# A minibinder against the loops and strands of a Gp49-like protein

The surface covered by the binder was a stretch of strands and loops on the phage-derived Gp49-like protein from Dyadobacter. It combined exposed methionine, leucine and aromatic side chains with several lysines and arginines.

The target sequence: MSKFSIRISDKVGPTRIKLYKLFIQKTCQVDDFEEEISRNCRLDREVDKIYNILEKVCNLKMLPKTMFRLLHLGEFSYQLYEAKSKSLRFYLIKVERTGKIILLGGRKSNQKADLKYLIKLMHDIESEGITNITNL

The starting binder, a helical protein of 85 residues: MTAKELLEYLEALARELLRQGKSPAETAAEVRRVAAENDTGEEDDEEGANERAERGEFPDAMVRNWLETFLPDFLEVEAAELAAQ

This is the structural model for those sequences.
Amino acid sequence: MSKFSIRISDKVGPTRIKLYKLFIQKTCQVDDFEEEISRNCRLDREVDKIYNILEKVCNLKMLPKTMFRLLHLGEFSYQLYEAKSKSLRFYLIKVERTGKIILLGGRKSNQKADLKYLIKLMHDIESEGITNITNL
Amino acid sequence: MTAKELLEYLEALARELLRQGKSPAETAAEVRRVAAENDTGEEDDEEGANERAERGEFPDAMVRNWLETFLPDFLEVEAAELAAQ
């Protein structure tokens, strides 16, 4: 049984491509990050901007690379993306026939460390798989 | 031709190739080939890009980002919609 699972995000409305968030057992790292920064109203507004970007992406709206782009971090089975605000970076993968899965959120100032962690997380995901992805 | 017009052309081309029975991979290859023939090499104008995108206005370099970042999603959705008809 993989420790990785996904749950539909409730932060966007209906979309053509589904938006999920990653769980590691009972923990959702992106939810924990959002809760941590919610005390800062400026950062909380940037979270709203990120979800506006993700809603557009999941409705097949083209955006400039300053908002949403493919990341080239290594040789993984899943394509990796970043969604960007002034101070925040959210990281996603595409899973064919499933949708986009948010793996992690972080501050721009911590991006180097976050990307190093993300590479390790991606290796673990590919090794263990994600529960309930099949046939979606 | 503007970047928006080129994008609209490429989307229409993709839909037609899928309708003709081409696979998503074959369609992506042809779309990328046609886009490369029309690439002027112009740089992104990053100032105001977010606001222009909100208005449906795109600099020439956005086609390159669309090809890299958005085309796989576009083809997956369009192919699924054709299969559902």

Binder helix 4 supplied most of the starting interface, meeting the target's loop from L60 to M67, the strand that followed it, and the basic residues R16, K94 and K100. Binder helix 3 lay against target P64, T66 and M67. All structures and binding effects described here were computed, not measured. A script chose the substitutions, and each variant was built on and compared with the incumbent, the best design up to that point.

## The target's T66 loop and lysine patch

Had A3G+P24R+E46D been adopted, the target would have been held about equally tightly, by prediction. Binder position 3 made no lasting contact as alanine or glycine, and the shorter acid at 46 still rested on target T66. Binder R24 formed a salt bridge to target E96, which the proline had not touched. An exposed ion pair competes with water, which may explain the lack of net gain. The starting design remained the incumbent.

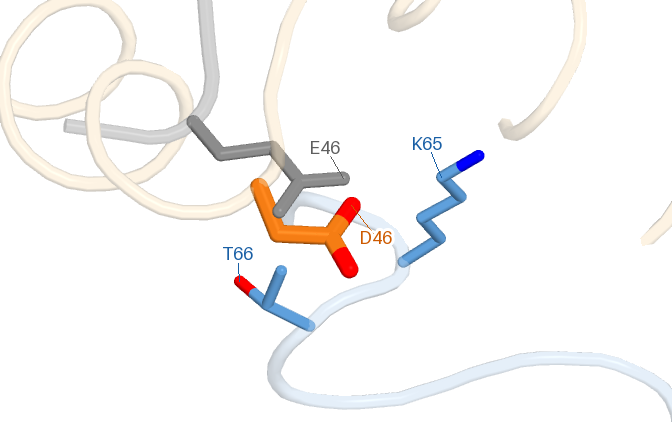
Binder E46D beside target K65 and T66, with the old side chain gray, the new one orange and target residues blue. Here and below, any dashes link polar atoms that lie close in one sampled model; the text follows the consensus of the predictions, so the two can differ.

Owing to E46L+N65Q+D73L, the modeled complex weakened, and the variant was dropped. Binder L46 let go of target T66, while Q65 kept the hydrogen bonds that asparagine had made to the backbone of target L63 and F68. Binder L73 touched target K94 and K100 but could not replace the aspartate's salt bridges to them. Other contacts also shifted, including the loss of binder T69's hydrogen bond to the target L70 backbone, so no single cause stood out.

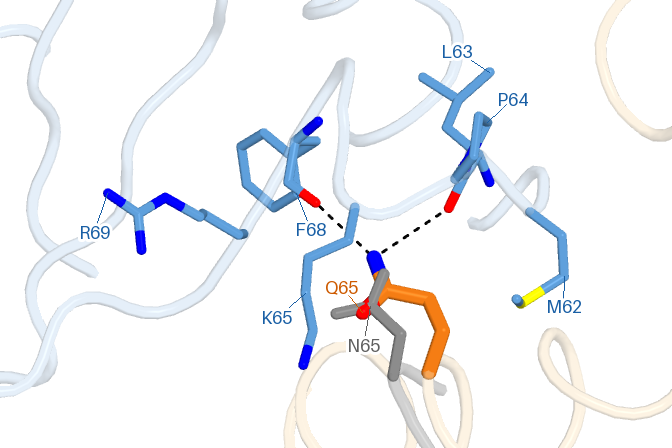
Binder N65Q among target M62, L63, P64, K65, F68 and R69.

The complex bearing D73L alone was predicted to be about as tight as the incumbent's, and the aspartate stayed. Leucine gave up the salt bridges to target K94 and K100 but lay against target I17, Y81 and K94, so nonpolar contact may have compensated. This suggested that the preceding loss involved E46L, N65Q or the combination of substitutions.

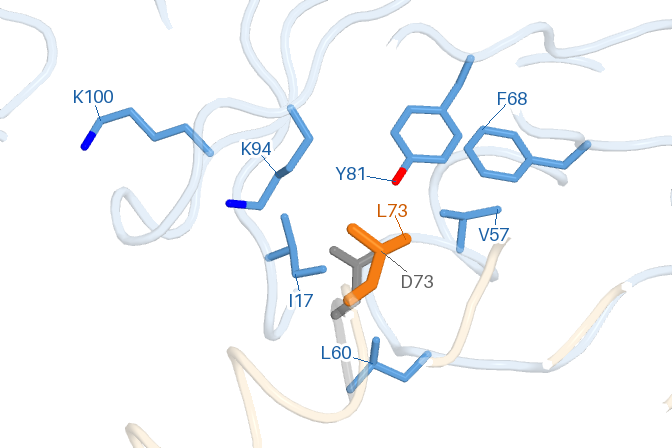
Binder D73L with nearby target residues, including I17, Y81, K94 and K100.

As far as predicted binding went, L7M+E54W+D73R was severely detrimental and was discarded. In the incumbent, binder L7 touched target M62, binder E54 had no stable partner, and binder D73 paired with the target lysines. The variant could not be placed reliably on the target, leaving no new contacts to interpret. Repulsion between the arginine and those lysines was plausible, but the other substitutions could also have contributed.

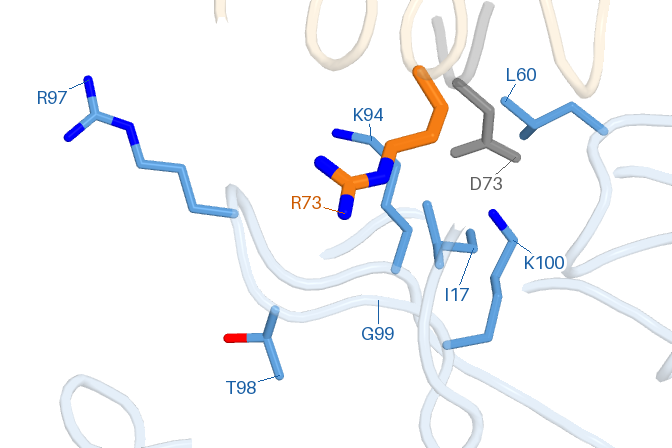
Binder D73R with target I17, L60, K94, R97 and K100.

## The target's R16 edge and P64 to M67 segment

When V77F was modeled, the complex was destabilized, so valine was retained. The valine had sat against target I17 and L60, whereas phenylalanine met R16 and L60. Binder E81 lost its salt bridge to target R16, and binder E68 lost contact with target L70. The ring may have been too bulky to fit without disturbing its neighbors.

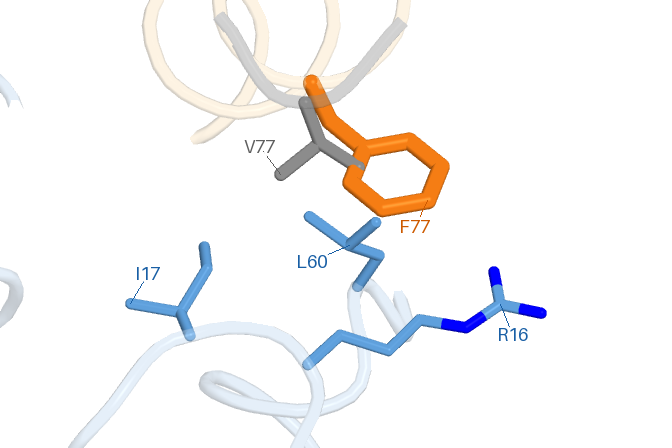
Binder V77F beside target R16, I17 and L60.

With N50T adopted, the target was expected to be held more tightly, and this variant became the incumbent. Threonine preserved the asparagine's hydrogen bond to target T66 but not its contact with target M67, and binder E46 came away from target T66. These contacts did not explain the gain, although a compact, branched side chain might form the same bond with less loss of freedom.

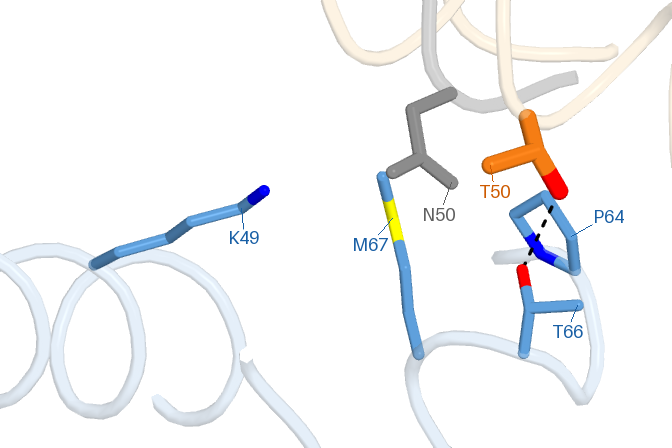
Binder N50T with target K49, P64, T66 and M67.

## Binder helix 4 and its surroundings

Owing to M62S in the binder, the predicted complex weakened, and methionine was kept. It had leaned on target P64, whereas serine found no consistent partner. Removing nonpolar contact with the proline ring was a likely cost in this background, apparently not repaid by new contacts of binder A61 with target M62 and binder E46 with target T66.

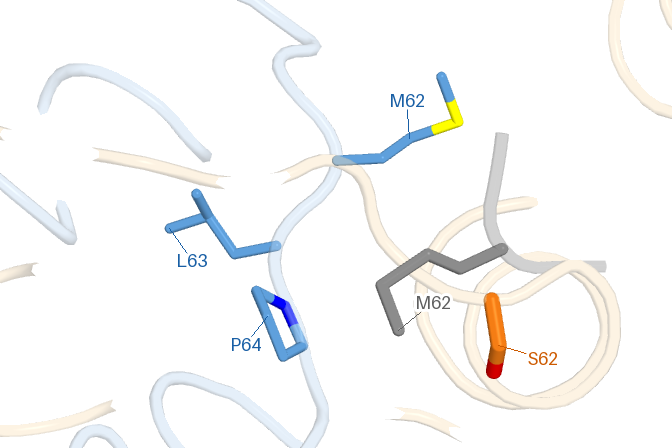
Binder M62S facing the target's own M62, L63 and P64.

The complex formed with A79E was computed to be looser than the incumbent's, and the substitution was set aside. Neither alanine nor glutamate engaged the target steadily. Elsewhere, binder E46 gained contact with target T66 and binder A53 lost contact with target M67. Any effect was presumably indirect.

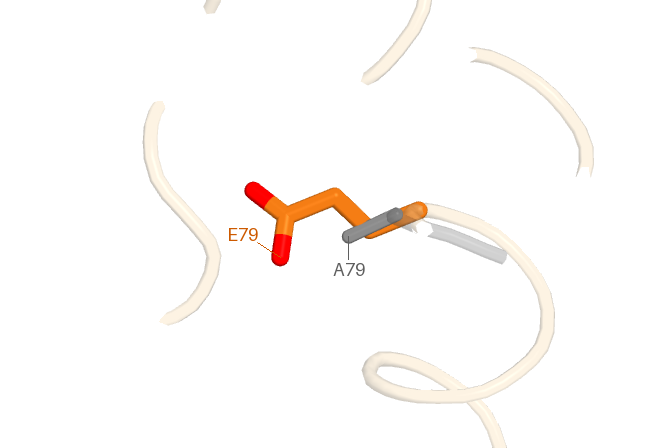
Binder A79E, with no target residue near enough to be drawn.

For binding the target, F74Y was predicted to be detrimental and was not carried forward. Phenylalanine had made no persistent target contact, and tyrosine only grazed target L60. Target M67 meanwhile exchanged binder A53 for T50 as a partner. Such small shifts offered no clear reason why an added hydroxyl should hurt.

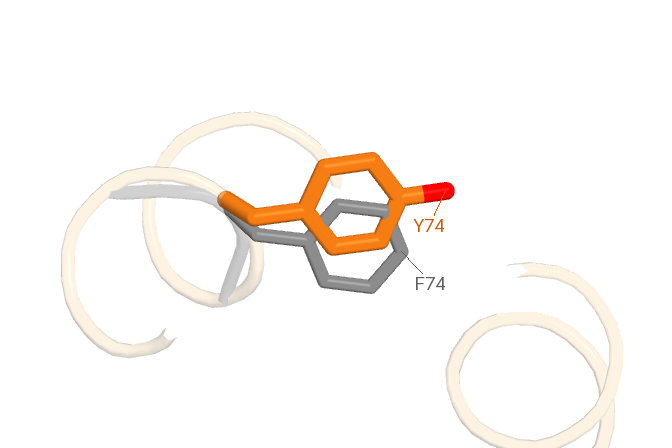
Binder F74Y, with no target residue within drawing distance.

When E26A+M62S+F70T was modeled, the complex was stabilized, and all three substitutions joined N50T in the incumbent. Binder position 26 stayed clear of the target. Binder S62 touched target M62, where the methionine had touched target P64. Binder F70 had reached target V57, M62, L63 and F68, while threonine met only target L60. Binder A3, E46 and T50 gained contacts with target M62, T66 and M67 respectively, although hydrogen bonds to target H72 and the L70 backbone were lost.

Smaller side chains may have let the binder settle differently against the loop. No single substitution could take the credit, but M62S had been unfavorable alone, so a substitution that failed by itself could still belong to a favored combination.

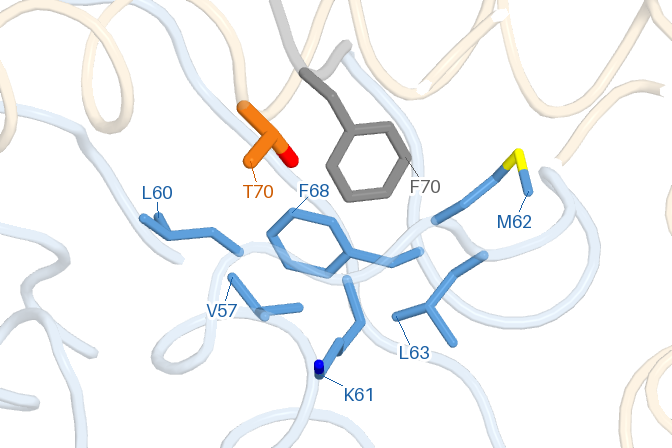
Binder F70T among target V57, L60, K61, M62, L63 and F68.

## An outlying binder loop and the target's K94 region

Had K22R been adopted, the predicted hold on the target would have been much the same, and the incumbent stood. Neither lysine nor arginine in this binder loop made lasting contact with the target, and the exchange preserved the positive charge.

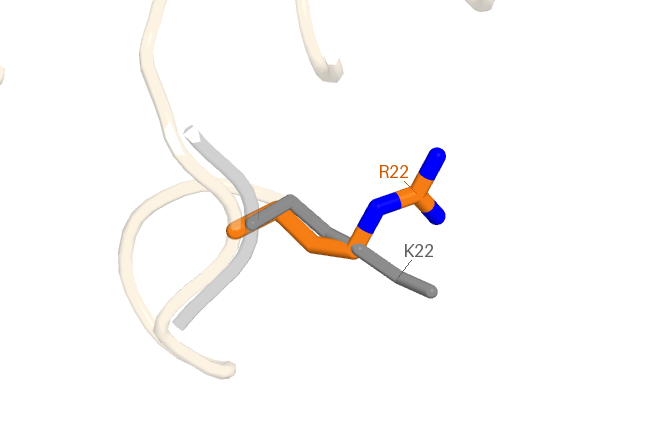
Binder K22R, with no target residue close enough to show.

With P72A+D73A+E76D, the modeled complex stayed about as stable as before, and the variant was not kept. Binder A72 lost the proline's contact with target K94. Binder A73 and D76 only brushed the target, giving up the salt bridges to its lysines and the hydrogen bond to its R97 backbone, while binder V77 settled against target L60. As with D73L, these ion pairs seemed to contribute less than their prominence suggested.

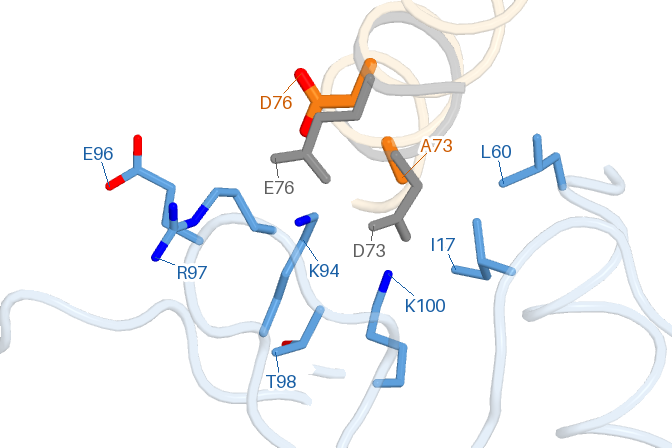
Binder D73A+E76D with target I17, L60, K94, E96, R97 and K100.

## The target's L60 patch and F68 strand

The complex bearing T70M was predicted to be about as tight as the incumbent's, so threonine remained. Methionine kept the contact with target L60 and extended to V57, K61 and L63. The cost of ordering a flexible side chain may have offset the added packing. Across phenylalanine, threonine and methionine, a wider reach from this position did not track with a better outcome.

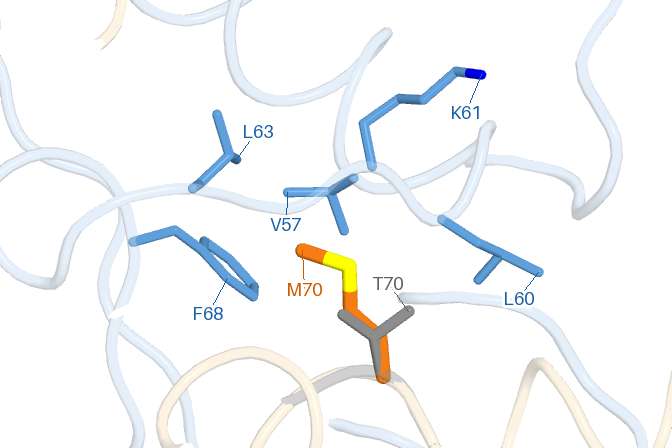
Binder T70M among target V57, L60, K61, L63 and F68.

As far as computed binding went, V63D+T69V+E76H was strongly detrimental and was rejected. Binder D63 lost the valine's faint contact with target M62. Binder V69 still lay on target F68, R69 and Y81 and added L70, but the backbone hydrogen bond to target K100 disappeared. Binder H76 replaced the salt bridge to target K94 with a hydrogen bond and touched target E96 instead of R97. A charge at a formerly nonpolar site, or the loss of threonine's hydroxyl, could have been costly, but no substitution was tested alone.

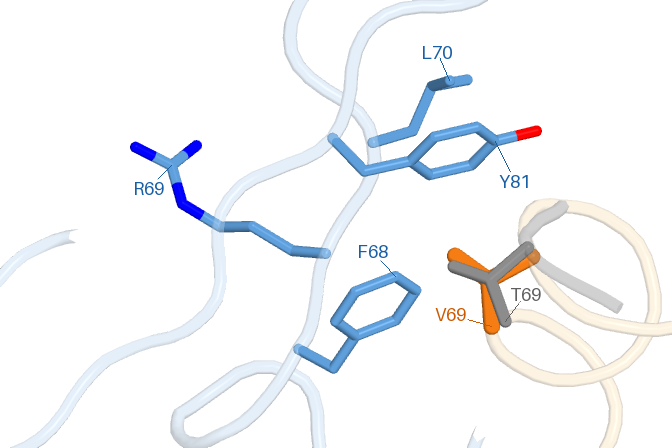
Binder T69V against target F68, R69, L70 and Y81.

When A3V+F74M+V77I was modeled, the complex was destabilized, leaving the incumbent in place. Binder V3 touched target M62 as alanine had, and binder M74 made firmer contact with target L60 than phenylalanine had. Binder I77 rested on target I17, where valine had skimmed R16, I17 and L60. The contacts did not account for the loss, although it was consistent with V77F in hinting that extra bulk at 77 was unwelcome.

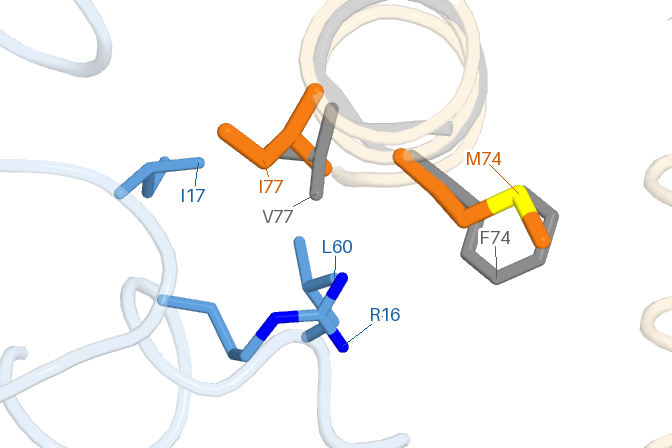
Binder F74M+V77I with target R16, I17 and L60.

## The rims at target T66 and K94

Had A3N+E46D+A49S been adopted, the modeled grip on the target would have been about equal, so nothing was carried forward. Binder N3 had less contact with target M62 than alanine had, and binder D46 stayed on target T66. Binder S49 turned the alanine's glancing contacts into packing against target P64 and a hydrogen bond to T66. Binder T50 lost its own bond to that threonine, suggesting that one interaction had simply replaced another.

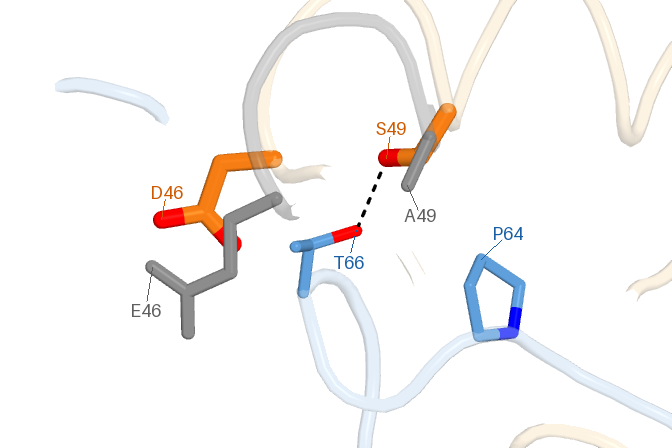
Binder E46D+A49S beside target P64 and T66.

After P72Q, the predicted complex held together much as before, and proline was retained. Glutamine lay against target K94 just as proline had, and binder V77 gained contact with target L60. Together with the earlier alanine, this suggested a tolerant position.

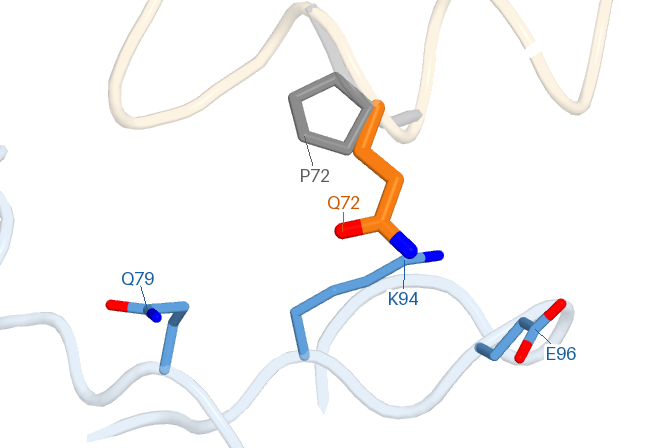
Binder P72Q with target Q79, K94 and E96.

## The interface as a whole

The best design carried E26A+N50T+M62S+F70T and was predicted to bind far better than the starting design, with a confidently modeled interface.

Its sequence: MTAKELLEYLEALARELLRQGKSPAATAAEVRRVAAENDTGEEDDEEGATERAERGEFPDASVRNWLETTLPDFLEVEAAELAAQ

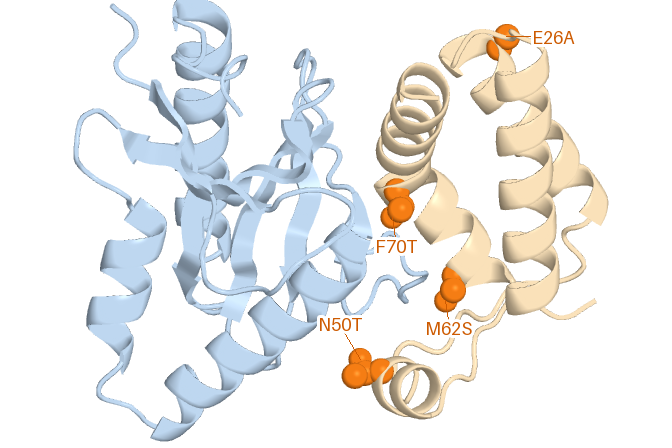
The whole final complex, with the target pale blue, the binder pale orange and side chains that differ from the start as orange spheres.

The predictions favored a binder that laid helix 4 along the target's loop and adjoining strand. Binder N65 bonded to the backbone of target L63 and F68, binder W66 bonded to the backbone of target L60, and binder T69 covered target F68, R69 and Y81. Variants that replaced the amide at 65 or the threonine at 69 fared worse, though always alongside other substitutions. Target M62 was surrounded by mostly nonpolar binder residues: A3, L7, F58, S62 and W66.

The clearest single preference was threonine at binder position 50, hydrogen bonded to target T66. Small hydroxyl-bearing side chains at binder 62 and 70 were favored as a set with A26, and compact valine suited 77. Binder acids at 73, 76, 78 and 81 complemented target K94, K100 and R16, although the salt bridges from 73 and 76 appeared dispensable. The predictions argued against a large ring at binder 77, tyrosine at 74, glutamate at 79 and serine at 62 on its own. Less certainly, because each came with other changes, they also discouraged arginine at binder 73, facing the target's lysines, and aspartate at binder 63.